Researcher: The target is a type II toxin-antitoxin system HicB family antitoxin from Bacillota.

Target sequence: MNIDNFFGYSVRLNQLSEVDGGGWIASIPELRGCLADGQTPDEAYEELKTVLEFWLQVAKEEEKVVPQPMFYETIEYSGRIMLRMPKNLHRILAERAEHEGVSLNQYMVSLLSYNAGRLEQTATKSRNECRGHRRR

Starting binder: PSELEKFYRRIIKKRIRIFSRLLRRHLRGNERDPGSIPGLSEEQVETIRRYIRRGEEILRDGSYSLEELESFARDQYRFYLRLVEEAER

Modeller: All structures and binding effects here are predicted by computation, and none is measured.

Researcher: What does E70K do to the binder?

Modeller: Predicted affinity falls sharply. Binder Glu70 sits in helix 3 near target Glu61, so lysine would seem to relieve a repulsion. Yet the variant has no reliable placement on the target, and the contacts don't explain why.

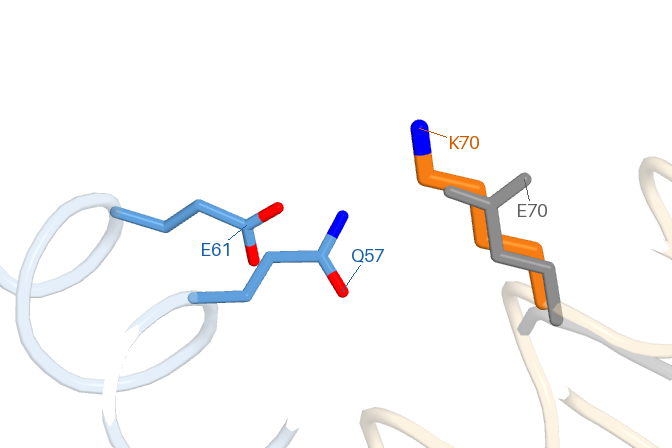
E70K near target Gln57 and Glu61, with the old side chain gray, the new one orange and target residues blue. Only one of the repeated predictions is pictured each time, with dashes for its possible hydrogen bonds; the text follows the consensus of the predictions, so the two can differ.

Researcher: What about R28Q/L81I?

Modeller: The pair is expected to hurt badly. In helix 1, binder Arg28 touches target Val19 and forms a salt bridge with Asp20, which neutral glutamine cannot do. Binder Leu81 rests on target Gly33, where isoleucine's branching might fit poorly. The modelled binding mode becomes uncertain, and either swap could be responsible.

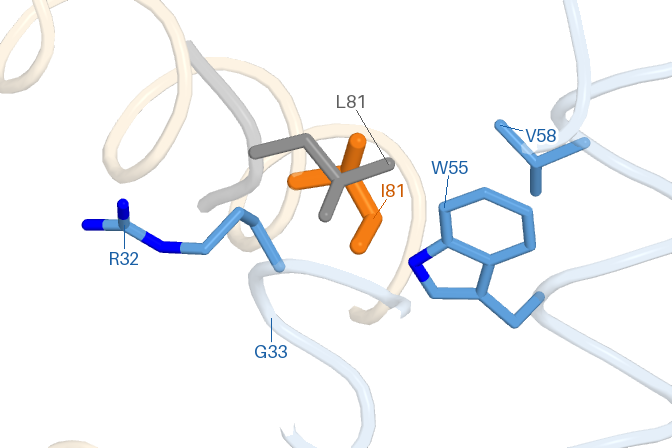
L81I beside target Arg32, Gly33, Trp55 and Val58.

Researcher: And A73I, in helix 3?

Modeller: Predicted affinity falls, and the binder's placement is doubtful. Its Ala73 lies against target Phe54, perhaps too closely to admit a larger side chain.

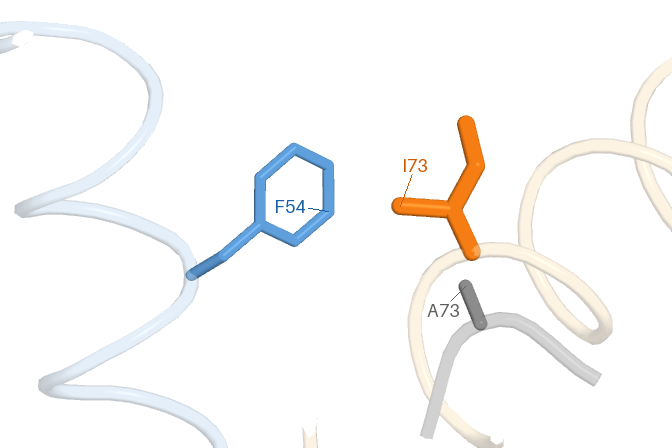
A73I next to target Phe54.

Researcher: How does R24L fare?

Modeller: It is expected to help, and becomes the incumbent. Binder Arg24 only grazes the target loop from Val19 to Gly21, whereas leucine nestles against Asp20. Binder Arg21 also moves its backbone hydrogen bond from target Asp20 to Gly22. Steadier packing may be worth more here than a loosely placed charge.

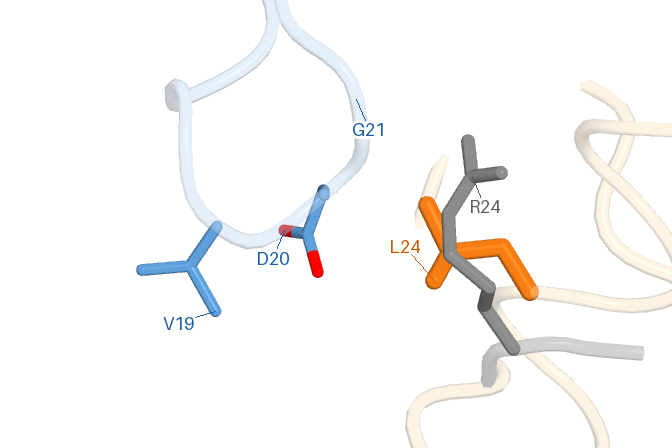
R24L alongside target Val19, Asp20 and Gly21.

Researcher: With Leu24 in place, what does R74L do?

Modeller: It brings a steep fall in predicted affinity. Binder Arg74 lies against target Phe54 and Glu61, hydrogen-bonds to Gln57 and pairs with Glu61's charge. Leucine can make neither polar link, which may be why no dependable complex emerges.

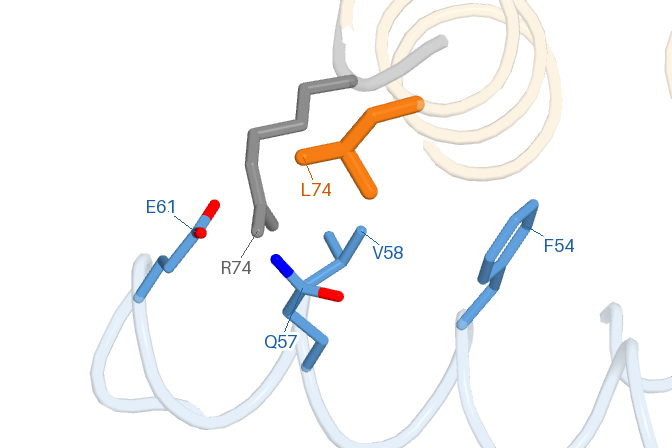
R74L among target Phe54, Gln57, Val58 and Glu61.

Researcher: What happens with L4Y?

Modeller: This is expected to hurt a great deal. Binder Leu4, early in helix 1, has no lasting contact with the target, so the interface offers no explanation for the uncertain placement with tyrosine.

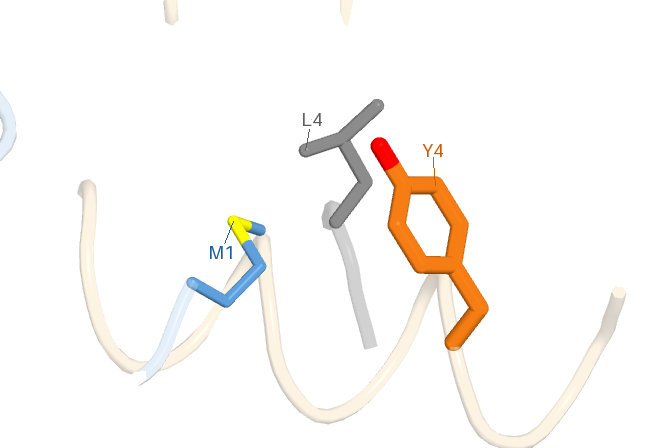
L4Y near target Met1, with the variant overlaid on the earlier pose.

Researcher: And R21Y/R74L together?

Modeller: Predicted affinity falls far below the incumbent's, with no trustworthy pose. Tyrosine cannot keep binder Arg21's salt bridge to target Asp37 and may miss its backbone bond to Gly22. But R74L alone already carries a large penalty, so tyrosine's own effect is unknown.

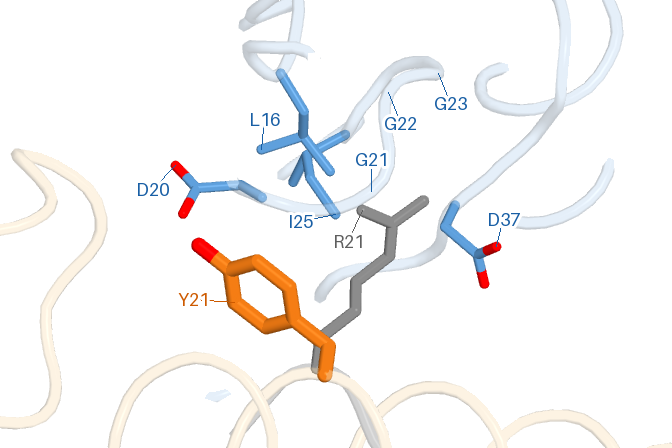
R21Y near target Leu16, Asp20 to Gly23, Ile25 and Asp37.

Researcher: What comes of R78L?

Modeller: Predicted affinity rises, making this the incumbent. Binder Arg78 forms salt bridges with target Glu61 and Glu62; leucine gives those up, still touches Glu62 and reaches Val58. Covering that nonpolar side chain plausibly outweighs the lost charge pairs. Meanwhile, binder Tyr8 takes over the hydrogen bond to target Gln57 from Arg74, which also loses its packing but keeps its salt bridge.

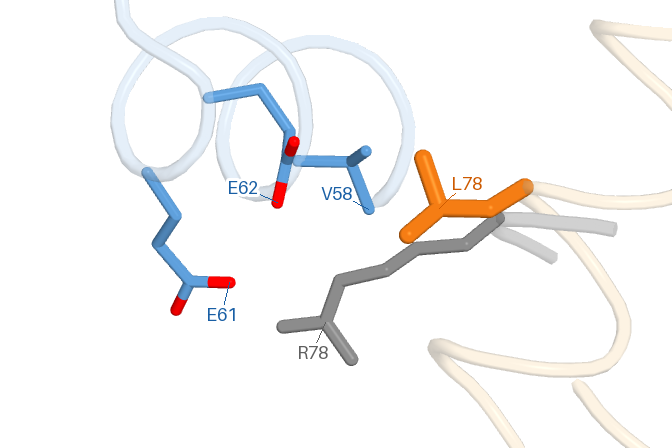
R78L facing target Val58, Glu61 and Glu62.

Researcher: What about adding G35L/E88D?

Modeller: Together they are expected to help, and both join the incumbent. The binder's loop residue Gly35 has no steady partner, while leucine there meets the target's strand residues Ile25 and Leu35. Binder Asp88 keeps Glu88's salt bridge to target Arg32, though the shorter side chain stops packing against it. The new hydrophobic contact is a plausible cause, but neither swap is seen alone.

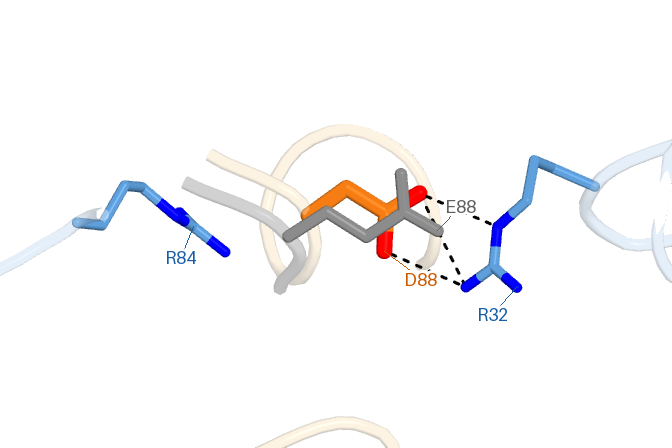
E88D with target Arg32 and Arg84.

Researcher: How does Y8L compare with that incumbent?

Modeller: Predicted affinity falls. Binder Tyr8 leans on target Phe54 and hydrogen-bonds to Gln57. Leucine only brushes Phe54 and has no hydroxyl, suggesting that being hydrophobic is not enough here.

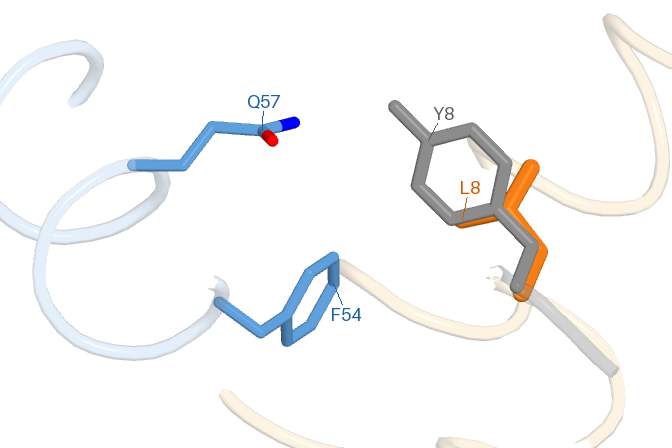
Y8L beside target Phe54 and Gln57.

Researcher: And V84N, toward the end of helix 3?

Modeller: It is expected to hurt severely. Binder Val84 sits against target Arg32, while asparagine makes just a glancing contact with Gly33. Binder Arg17 also loses its packing on target Asp37. A polar amide is probably a poor substitute for valine's compact nonpolar surface.

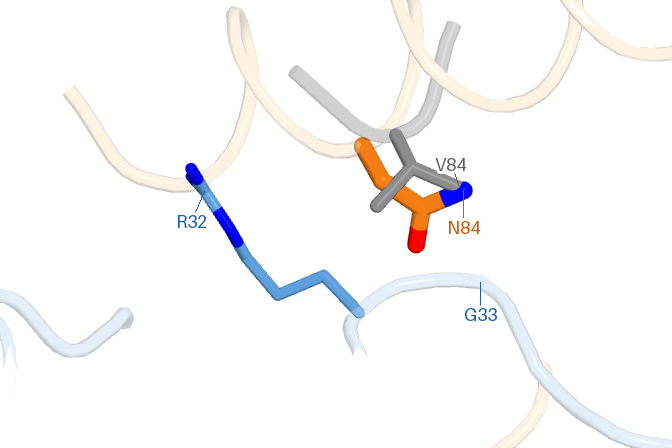
V84N near target Arg32 and Gly33.

Researcher: What does R74V give?

Modeller: A fall in predicted affinity. Valine touches target Phe54 but forfeits the salt bridge to Glu61, and binder Arg10 loses its hydrogen bond to target Thr50. As with leucine, a nonpolar side chain seems unable to make up for arginine's charge.

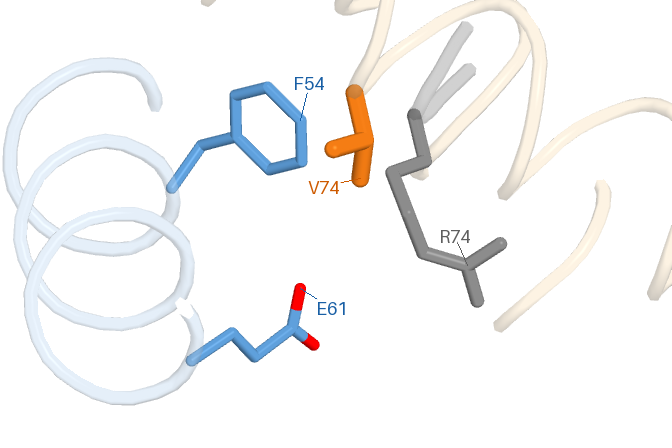
R74V with target Phe54 and Glu61.

Researcher: What about Y8E?

Modeller: Predicted affinity falls steeply. Glutamate holds neither of tyrosine's target partners, Phe54 and Gln57, and the binder shifts. Its Phe7 leaves target Thr50, Glu53 and Phe54, while its Arg15, Phe19 and Arg25 find target Phe54, Val51 and Asp37, respectively. Losing the ring and adding negative charge near an acidic helix may together dislodge it.

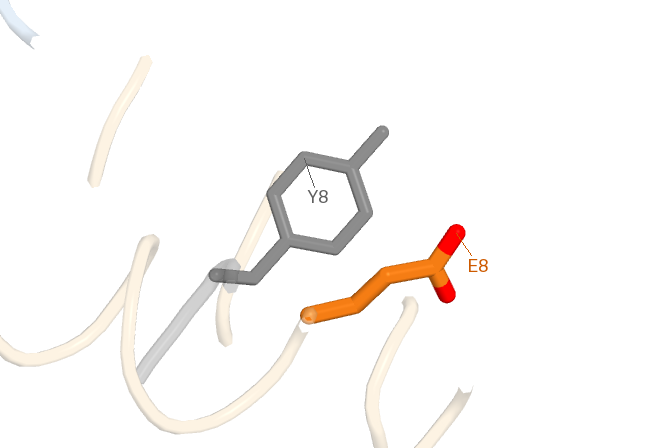
Y8E, with the earlier binder overlaid on the new pose and no target residue near enough to draw.

Researcher: How does R21Q fare on its own?

Modeller: It is expected to hurt. In the incumbent, binder Arg21 contacts target Leu16, hydrogen-bonds to the backbone of Asp20 and Gly22, and forms a salt bridge with Asp37. Shorter, uncharged glutamine hardly reaches this site. Binder Lys14 switches from target Glu47 to Asp37, apparently without compensating, and binder Arg10 lets go of its bond to target Thr50.

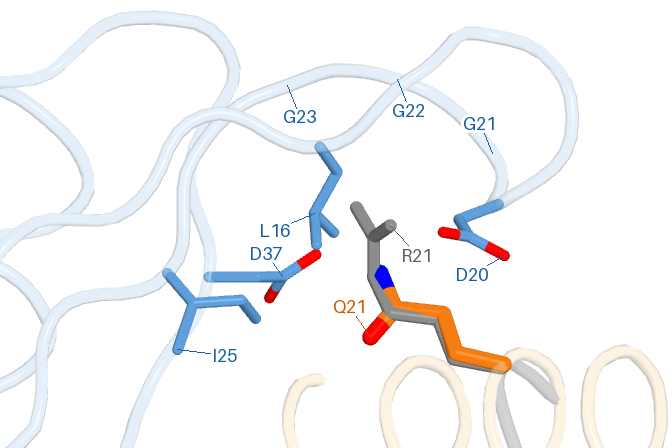
R21Q among target Leu16, Asp20 to Gly23, Ile25 and Asp37.

Researcher: And I11T/R89E?

Modeller: Predicted affinity falls heavily, and the pose is unreliable. Binder Ile11 fits against target Thr50 and Phe54, where threonine would offer less hydrophobic surface. Binder Arg89 has no regular target contact. That makes I11T the likelier cause, though the charge reversal cannot be excluded.

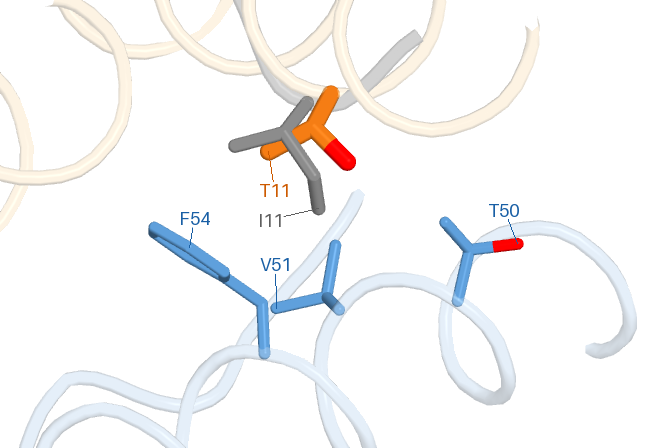
I11T near target Thr50, Val51 and Phe54, with the variant overlaid on the earlier pose.

Researcher: What is the effect of R74Q/L78H?

Modeller: The combination is expected to hurt greatly. Binder Gln74 touches target Phe54 and hydrogen-bonds to Glu61, replacing the salt bridge. Binder His78 touches and hydrogen-bonds to target Glu62 but loses leucine's contact with Val58. Hydrogen bonds seem a poor exchange for the charge pair and nonpolar packing, though the swaps' shares cannot be separated.

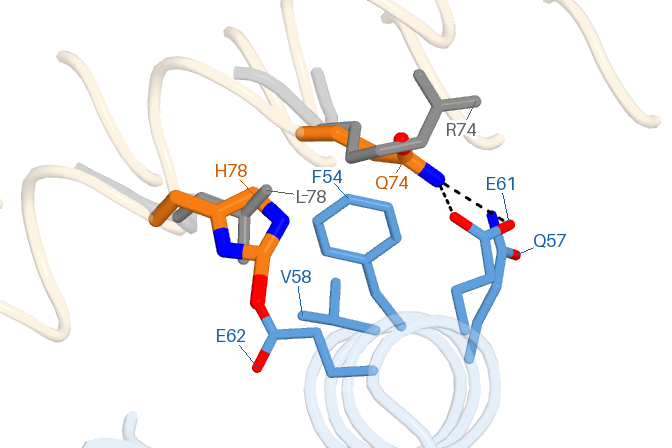
R74Q/L78H facing target Phe54, Gln57, Val58, Glu61 and Glu62.

Researcher: Which design comes out best overall?

Modeller: The one carrying R24L/G35L/R78L/E88D. Its predicted affinity is far above the starting binder's, and its interface is modelled with confidence.

Final binder: PSELEKFYRRIIKKRIRIFSRLLLRHLRGNERDPLSIPGLSEEQVETIRRYIRRGEEILRDGSYSLEELESFARDQYLFYLRLVEEADR

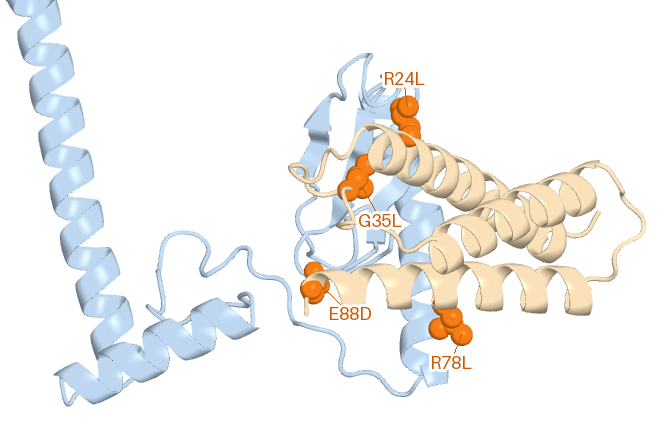
The final complex, with the target pale blue, the binder pale orange and side chains that differ from the start as orange spheres.

Researcher: What does this target want from a binder?

Modeller: The predictions favor a nonpolar core with well-placed charges around it. Target Phe54 is surrounded by binder Phe7, Tyr8, Ile11, Ala73 and Tyr77. Binder position 8 seems to need a ring that can also hydrogen-bond, and position 73 prefers alanine to isoleucine. Leucine suits binder positions 24 and 78, against target Asp20 and Val58, and probably position 35, against the target's strands. Binder Val84 does better than asparagine beside target Arg32.

Among the charges, the predictions favor keeping binder Arg21 for target Asp37 and the nearby loop backbone, and binder Arg74 for target Glu61. Binder Glu85 and Asp88 pair with target Lys64 and Arg32, though their separate worth is untested.

They disfavor neutralizing those arginines, putting an acid at position 8, and the swaps E70K and L4Y. Charge matching alone is a poor guide: some arginines near target acids are profitably traded for leucine, while those anchoring the interface appear best left alone.